Mutating a nanobody against a bacterial type III effector

The binder, a nanobody, covered a surface of the type III effector made of several helical segments, a short strand and the adjoining loops. Effects were inferred by comparing modelled complexes, so every structure and outcome here was computed rather than measured.

Target sequence: MALGFGMKMELQQFLDALASSPEKIEFETTMAVIEDNYDFTPAAFTNGNTQNDANENNGSCKIFAFGLLNALDKEATLACFGRFYREDVLLHPENNDHQNIRNFMVTGWEGIQFETSALTAK

Starting nanobody: EVQLQESGGGLVQAGGSLRLSCAASGSTFGIARMGWYRQAPGKQREVVAVITSSGVKMYVDSVKGRFTISRDNAKNTVYLQMNSLKPEDTAVYYCNVKASYRSGEEEWGKGTLVTVSS

The predicted pose of the binder on its target:
């Protein structure tokens, strides 16, 4: 059975979906695409005023590293957070959750600095 | 279309330094990300470092502290300063640029050989 081909959302298919229908992207899909295409090594990174040590906020670590490697703009990177961005953050501007998403909305890529790459292509 | 020209490779003793350059030319530049990749004999091509137009940098762990990526946006040129070179850094080094994730536009240089002798 040749089901291995196309059972996962391939990187290019994900990037096409991100460009055409960013509002339909789910966080779990982003995580699966990253895990299927990259090996993850926890890395420290700065996001605006927030310092993230290695293994802190690994979802954000993966998404920001993924965005750097794939040249995502600010809005595409935010869309990768799925409903954490669209619902938890956007619909609740007075909340203090998801600080990496909220900080990235303010400073974008200019506020991001990695010590080392968290992702290595398979 | 974009054309890439690498330079600066060569033979160097372990502990030495080299500086790679890659100039991008052509009719269209909207280069969001430039980077350096390398391929050692018998191995897959791997990322070494990337840099965005705003200066965000990321390095593979094995070169952290030894290599520095930089870019000159006015010249559309990316540099890789390679210090404290080790024999395991021996590879063909490729320049890479991406204009936009949406278009899938990506260009590769022809590569420049770096050989680090022990």
């Amino acid at each position: 059975m040749a089901l291995g081909f196309g059972m996962k959302m391939e990187l290019q298919q994900f990037l096409d979906a991100l460009a055409s229908s960013p509002e339909k992207i789910e966080f779990e899909t982003t995580m699966a695409v990253i895990e299927d295409n990259y090996d993850f090594t926890p890395a420290a990174f700065t996001n605006g005023n927030t310092q993230n040590d290695a293994n802190e906020n690994n979802g954000s670590c993966k998404i920001f590293a993924f965005g750097l490697l794939n040249a995502l703009d600010k809005e595409a990177t935010l869309a990768c957070f799925g409903r954490f961005y669209r619902e938890d953050v956007l619909l609740h501007p007075e909340n203090n959750d998801h600080q990496n998403i909220r900080n990235f909305m303010v400073t974008g890529w200019e506020g991001i600095q990695f010590e080392t790459s968290a992702l290595t292509a398979k | 279309e974009v054309q890439l020209q690498e330079s600066g490779g060569g033979l160097v003793q372990a502990g030495g330094s080299l500086r790679l350059s890659c100039a991008a030319s052509g009719s269209t530049f909207g280069i969001a990300r430039m980077g350096w990749y390398r391929q050692a004999p018998g191995k897959q091509r791997e990322v070494v470092a990337v840099i965005t137009s705003s200066g965000v940098k990321m390095y593979v762990d094995s070169v952290k502290g030894r290599f520095t990526i930089s870019r000159d946006n006015a010249k559309n040129t990316v540099y890789l300063q390679m210090n404290s070179l080790k024999p395991e850094d021996t590879a063909v080094y490729y320049c890479n640029v991406k204009a936009s994730y949406r278009s899938g536009e990506e260009e590769w240089g022809k590569g420049t050989l770096v050989t680090v002798s022990s």

Residues are numbered sequentially along each chain, without an antibody numbering scheme. On the target, helices supplied Leu15, Leu18, Ala19, Leu68, Leu69 and Trp109, the strand ran from Ile112 to Phe114, and loops carried Ala71 to Asp73 and Glu115 to Ala118. All mutations were in the binder. Each variant was made from the running best, initially the starting nanobody, and compared with it.

1. R33V+V56A+Y59R. In CDR1, Arg33 hydrogen-bonded to the backbone of target Leu69. In CDR2, Val56 lay against target Leu68 and Trp109, and Tyr59 paired its backbone with target Ser117. Predicted engagement of the target intensified, and this variant became the running best. Val33 met target Ala71, Ala56 met Trp109 and Ile112, and Arg59 added a hydrogen bond to the Glu115 backbone. Binder Thr52 and Ser54 also gained contacts. Smaller side chains may have let CDR2 settle closer, although no single mutation could be credited.

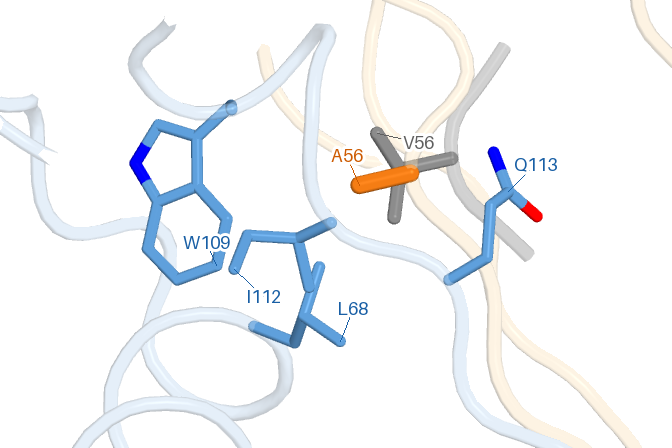
V56A beside target Leu68, Trp109, Ile112 and Gln113, with the old side chain gray, the new one orange and target residues blue. Here and below, any dashes link polar atoms that lie close in one sampled model; the text follows the consensus of the predictions, so the two can differ.

2. V33Q+G55I+Y101K. Val33 touched target Ala71, and the Gly55 backbone hydrogen-bonded to target Gln113. Tyr101 of CDR3 lay among target Leu15, Leu18, Ala19, Ala71, Leu72 and Ala76. Relative to the running best, the variant was predicted to be a far poorer binder. It could not be placed reliably on the target. A charged lysine probably suited the nonpolar patch badly, but either companion mutation could have contributed.

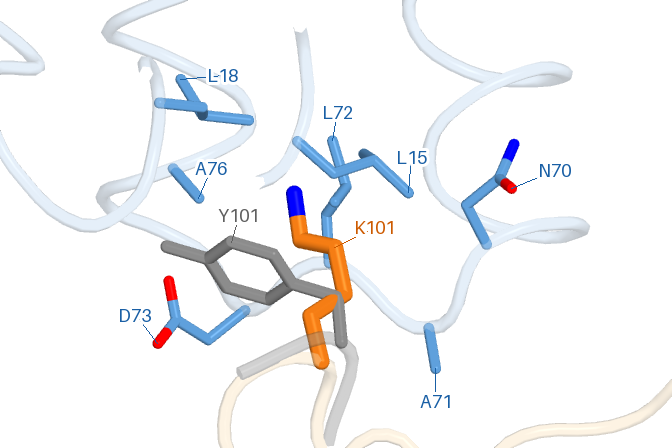
Y101K laid onto the earlier pose, near target Leu15, Leu18, Leu72 and Ala76.

3. G55S+R59G+Y101S. Gly55 bonded to target Gln113, Arg59 to the backbone of Glu115 and Ser117, and Tyr101 covered the nonpolar patch. The predicted effect was much weaker binding, and no dependable complex emerged. Serine was presumably too small and polar to replace the ring, while glycine at 59 may have loosened the paired backbone.

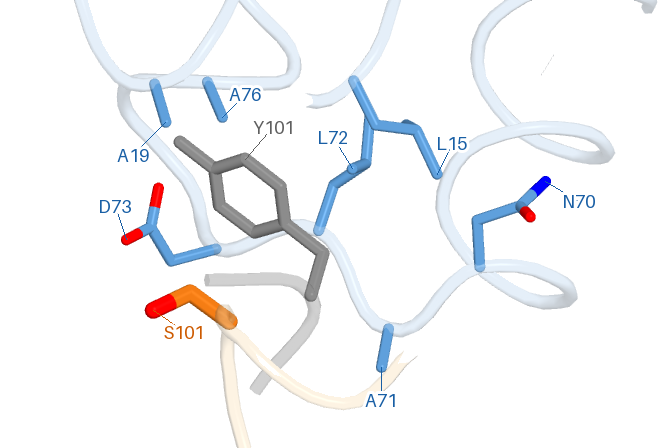
Y101S laid onto the earlier pose, near target Leu15, Ala19, Leu72 and Ala76.

4. V33I+A56P. Val33 rested on target Ala71, and Ala56 on target Trp109 and Ile112. Modelled engagement waned. Ile33 touched target Leu68 instead, and the Pro56 backbone bonded to Gln113. Binder Lys57 gained contacts, but Thr52, Ser54 and Met58 lost theirs with target Leu68, Trp109 and Leu69, respectively. This suggested a shift of CDR2, perhaps forced by the rigid proline.

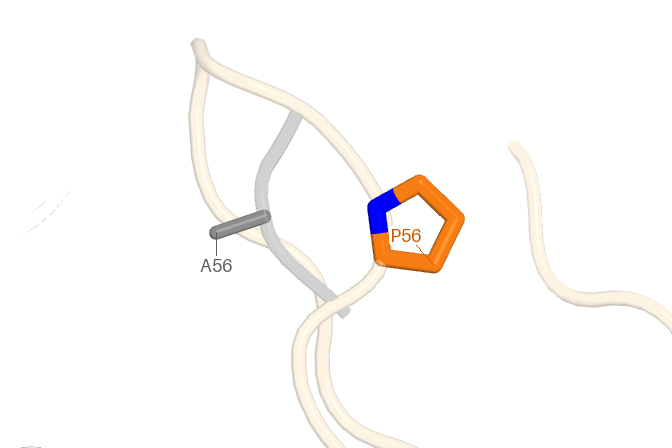
A56P with the old binder laid onto the new pose, and no target residue close enough to be drawn.

5. G55Y+Y101Q. These replaced the glycine bonded to target Gln113 and the tyrosine on the nonpolar patch. The pair was predicted to make a far poorer binder than the running best, with no credible docked structure. An amide is a weak substitute for an aromatic face against leucines, and tyrosine at 55 may have crowded the loop.

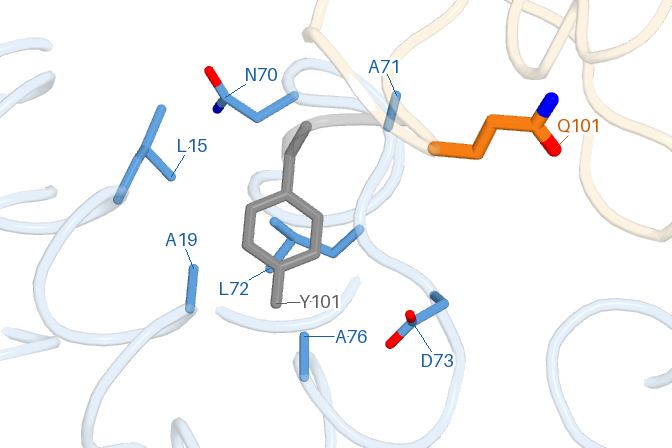
Y101Q laid onto the earlier pose, near target Leu15, Ala19, Leu72 and Ala76.

6. V50T+M58N+R59S. All three sites were in CDR2. Val50 touched target Leu69, Met58 reached Ala65, Leu68, Leu69, Phe114 and Ser117, and Arg59 bonded to the backbone of Glu115 and Ser117. Binding was expected to become much weaker, and the binder's position was left uncertain. Polar groups at 50 and 58 probably spoiled a second hydrophobic contact area, though their effects were not separated from that of R59S.

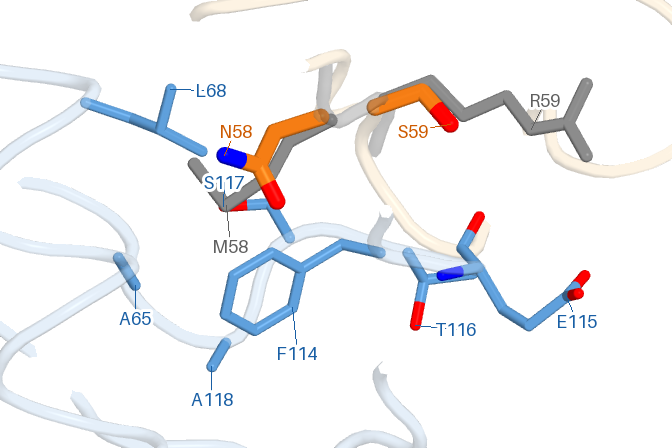
M58N and R59S laid onto the earlier pose, near target Ala65, Leu68, Phe114, Glu115 and Ser117.

7. S53K+K57T+R59Y. Ser53 had no steady partner, Lys57 touched target Gln113 and paired its backbone with Phe114, and Arg59 bonded to Glu115 and Ser117. Computed engagement declined. Lys53 found no lasting contact, while Thr57 kept the pairing and hydrogen-bonded to target Gln113. Tyr59 lost the bond to target Glu115, and binder Thr52 left Leu68. These losses may have outweighed the new bond.

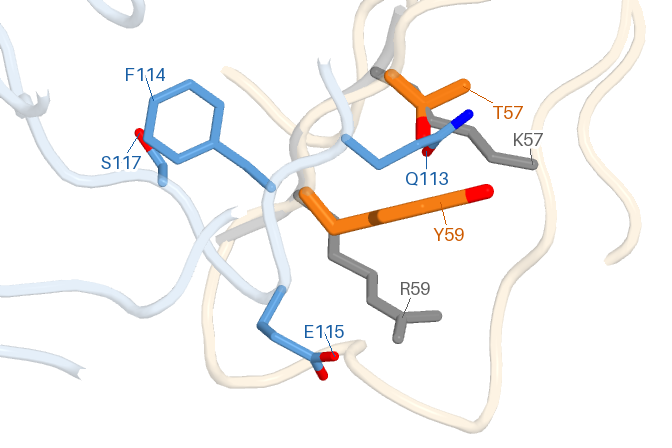
K57T and R59Y beside target Gln113, Phe114, Glu115 and Ser117.

8. A56N+Y101A+R102P. Ala56 touched target Trp109 and Ile112, and Tyr101 covered the nonpolar patch. Its neighbor Arg102 bonded to the backbone of target Ala19 and formed a salt bridge with Asp73. The variant was modelled as a far poorer binder than the running best, and its placement was unreliable. Removing both the ring and the charge probably left CDR3 little to hold with.

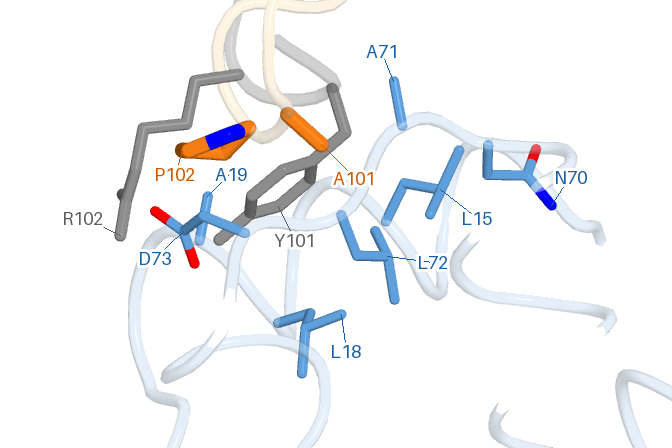
Y101A and R102P near target Leu15, Leu18, Ala19, Leu72 and Asp73.

9. V33W+S54Q+A56L. Val33 touched target Ala71, Ser54 touched Trp109 and Glu110, and Ala56 touched Trp109 and Ile112. The computed effect was much weaker binding, without a trustworthy model of the complex. Every replacement was larger than the original, so crowding was a plausible cause, although its location was unknown.

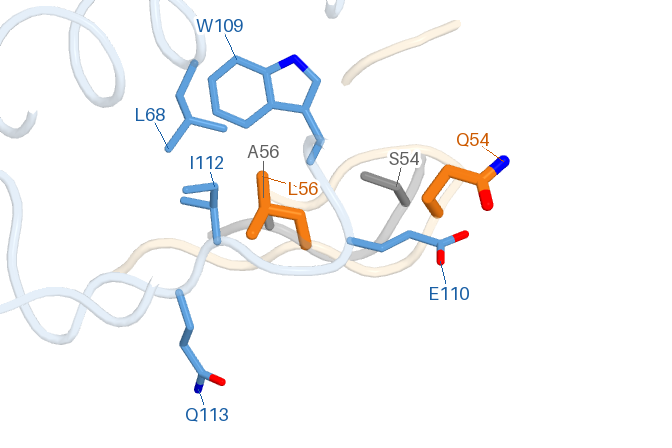
A56L and S54Q near target Leu68, Trp109, Glu110 and Ile112.

10. A32S+Y101F. Ala32 of CDR1 only grazed target Ala71, whereas Tyr101 covered the nonpolar patch and paired its backbone with Ala71. Predicted engagement intensified, and the variant became the running best. Ser32 remained marginal, and Phe101 kept all the tyrosine's contacts. Removing a hydroxyl from nonpolar surroundings may have lowered the cost of burying the ring, but a contribution from Ser32 was not excluded.

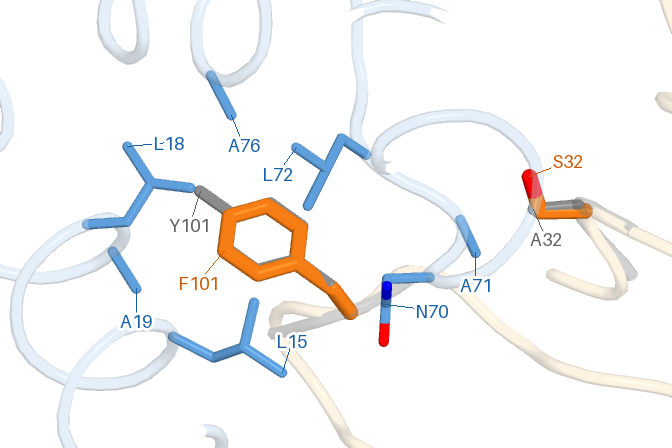
Y101F and A32S near target Leu15, Leu18, Ala19, Ala71, Leu72 and Ala76.

11. R59K. In the running best, Arg59 formed a salt bridge with target Glu115, bonded to its backbone and paired with Ser117. Lysine gave a binder predicted to be about equivalent, and arginine was retained. Only the backbone pairing with target Ser117 survived, which implied that the Glu115 contacts added little.

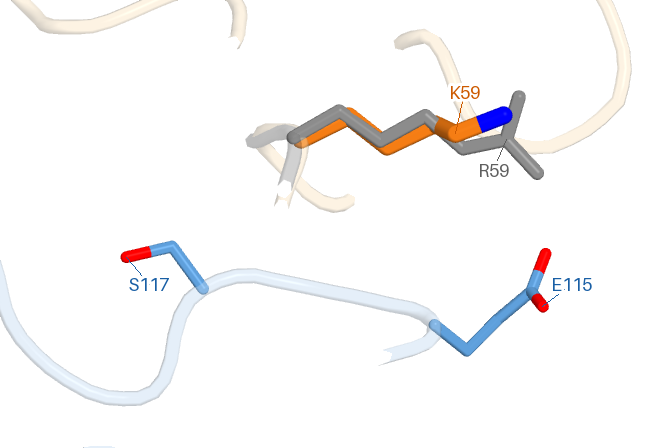
R59K beside target Glu115 and Ser117.

12. V33W+K57H. Val33 lay on target Ala71, and the Lys57 backbone paired with target Phe114. Binding was expected to weaken. Trp33 kept the Ala71 contact and bonded to the backbone of target Leu68, but His57 only brushed Leu68 and Phe114. Binder Val47 replaced Val50 against target Leu69. The tryptophan could thus be accommodated, though the pair of mutations seemed to displace CDR2.

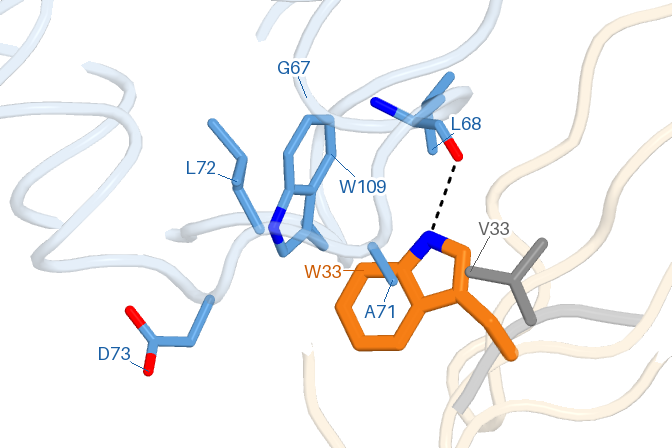
V33W near target Gly67, Leu68, Ala71 and Trp109.

13. V33D+G55T. Val33 touched target Ala71, and Gly55 bonded through its backbone to target Gln113. Modelled engagement fell sharply, and no convincing binding arrangement remained. Aspartate would have brought a charge to a nonpolar contact, and branched threonine may have resisted a conformation open to glycine.

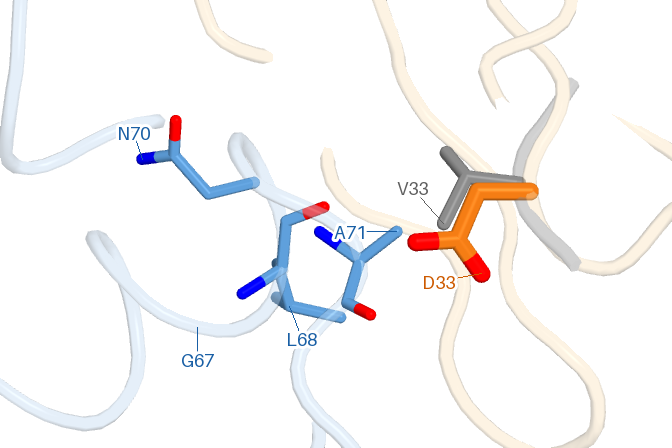
V33D laid onto the earlier pose, near target Gly67, Leu68, Asn70 and Ala71.

14. K98Y. Lys98 of CDR3 made only glancing contact with target Leu69 and Ala71. Relative to the running best, this single mutation made a far poorer predicted binder. Tyr98 rested on target Ala71, and framework Lys64 of the binder lost contact with Glu115. These small changes did not explain so large a drop, although the ring may have altered how the binder sat.

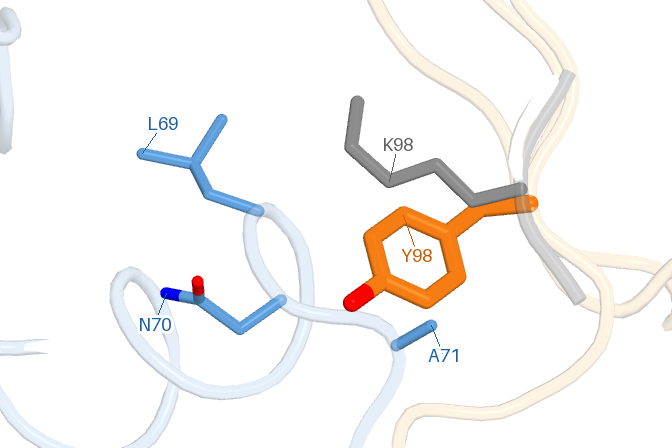
K98Y beside target Leu69, Asn70 and Ala71.

15. T52N. Thr52 of CDR2 lay against target Leu68. The predicted effect was much stronger binding, and the variant became the running best. Asn52 touched the same leucine, so the contacts did not account for the gain. Asparagine often stabilizes turns and might have supported the loop's shape.

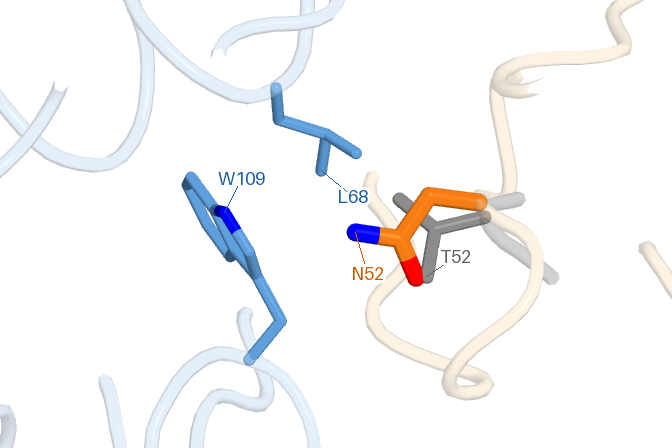
T52N beside target Leu68 and Trp109.

16. S54Q+R59M+F101R. Ser54 touched target Trp109 and Glu110, Arg59 engaged Glu115 and Ser117, and Phe101 covered the nonpolar patch. Computed engagement waned. Gln54 kept only target Trp109, Met59 kept only the Ser117 pairing, and Arg101 merely skimmed Ala71. Binder Val33 gained target Leu68, but Arg102 lost its salt bridge to Asp73. The vacated patch was the likeliest cause, though it was not isolated.

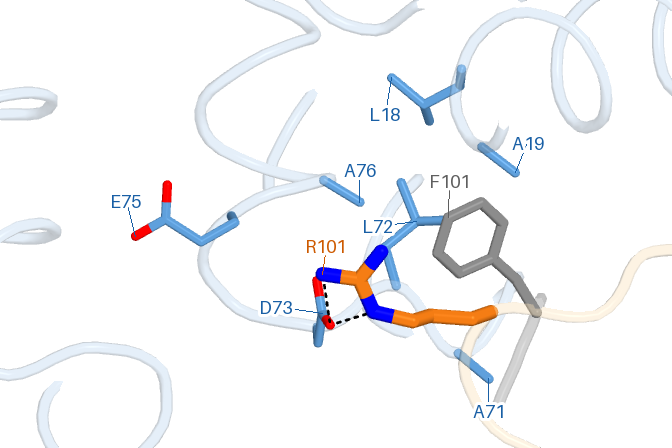
F101R near target Leu18, Ala19, Ala71, Leu72 and Asp73.

17. G55V+K57A+F101L. Gly55 bonded to target Gln113, Lys57 lightly touched Leu68, Gln113 and Phe114, and Phe101 covered the patch. The variant was predicted to be a poorer binder than the running best. Val55 lost the bond, and Ala57 remained peripheral. Leu101 kept target Leu15, Leu18, Ala19 and Leu72 but not Ala71 or Ala76, and binder Arg102 parted from Asp73. Leucine apparently had suitable chemistry but less reach than the ring.

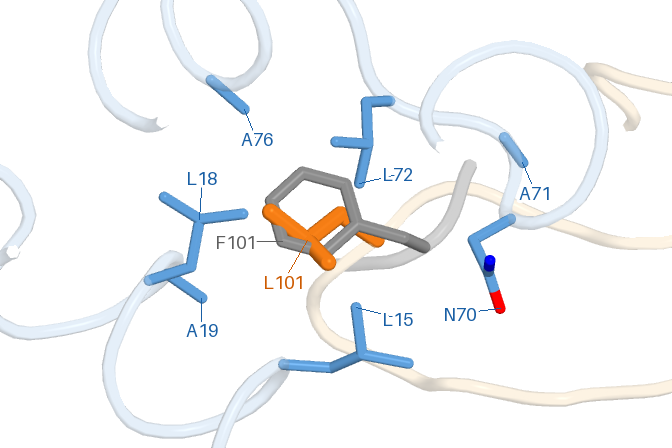
F101L near target Leu15, Leu18, Ala19, Ala71, Leu72 and Ala76.

18. R59Q. Arg59 lay along target Glu115, forming a salt bridge and a hydrogen bond, and paired its backbone with Ser117. Binding was expected to be neither stronger nor weaker, and arginine stayed. Gln59 kept only the Ser117 pairing. Together with R59K, this suggested that the position needed neither the salt bridge nor a positive charge.

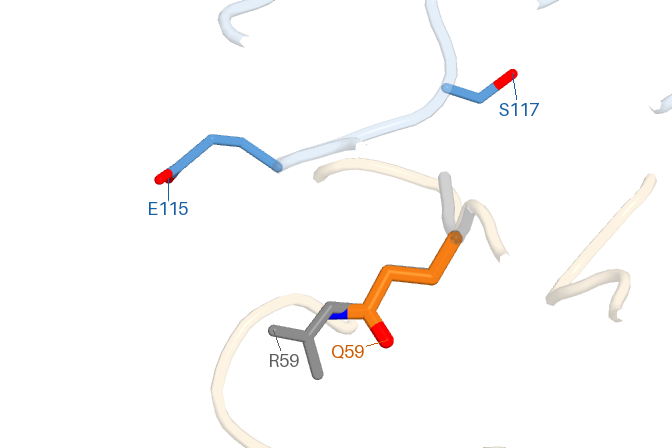
R59Q beside target Glu115 and Ser117.

19. G55L+K98M+R102F. Gly55 bonded to target Gln113, Lys98 grazed Leu69 and Ala71, and Arg102 formed the salt bridge with Asp73. Predicted engagement diminished. Met98 met target Asn70 and Ala71, and Phe102 met Ala19, but Leu55 only brushed Gln113, and binder Phe101 no longer rested on Ala71. The added nonpolar contacts apparently did not repay the lost polar ones.

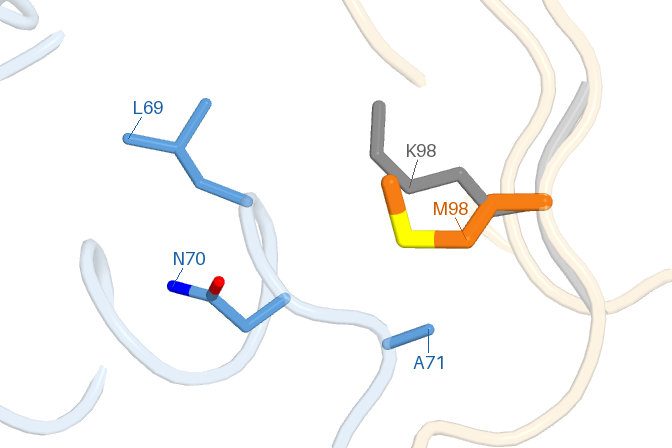
K98M beside target Leu69, Asn70 and Ala71.

The best design overall was variant 15, which carried A32S+R33V+T52N+V56A+Y59R+Y101F. It was predicted to bind far better than the starting nanobody, and its interface was modelled with confidence.

Final nanobody: EVQLQESGGGLVQAGGSLRLSCAASGSTFGISVMGWYRQAPGKQREVVAVINSSGAKMRVDSVKGRFTISRDNAKNTVYLQMNSLKPEDTAVYYCNVKASFRSGEEEWGKGTLVTVSS

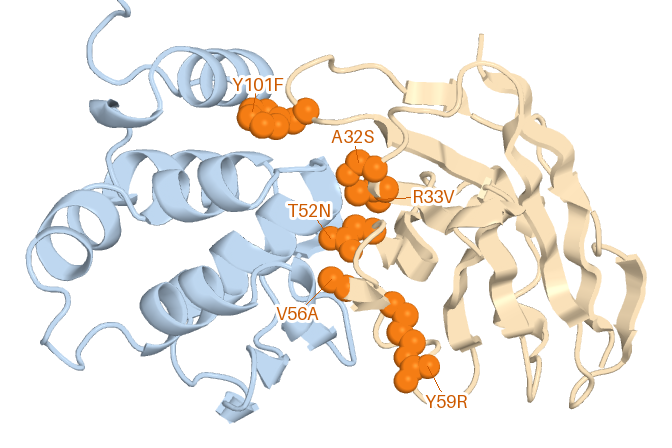
The final complex, with the target pale blue, the binder pale orange and side chains that differ from the start shown as orange spheres.

The predictions favored a binder that covered two hydrophobic areas of this target. The patch around target Leu15, Leu18 and Leu72 was best served by an aromatic ring at binder position 101, with phenylalanine in the best design and Arg102 beside it reaching target Asp73. The area around target Leu68, Leu69 and Phe114 was covered by binder Val50 and Met58. Nearby, asparagine at 52 gave the clearest gain from a single mutation.

Compact residues were favored at binder positions 33, 54, 55 and 56, namely valine, serine, glycine and alanine, although this evidence came from combined mutations. Position 59 paired its backbone with target Ser117 and accepted arginine, lysine or glutamine about equally. The predictions argued against tyrosine at 98 and, less directly, against small, polar or charged replacements for the ring at 101, polar residues at 50 and 58, proline at 56 and any replacement of Gly55.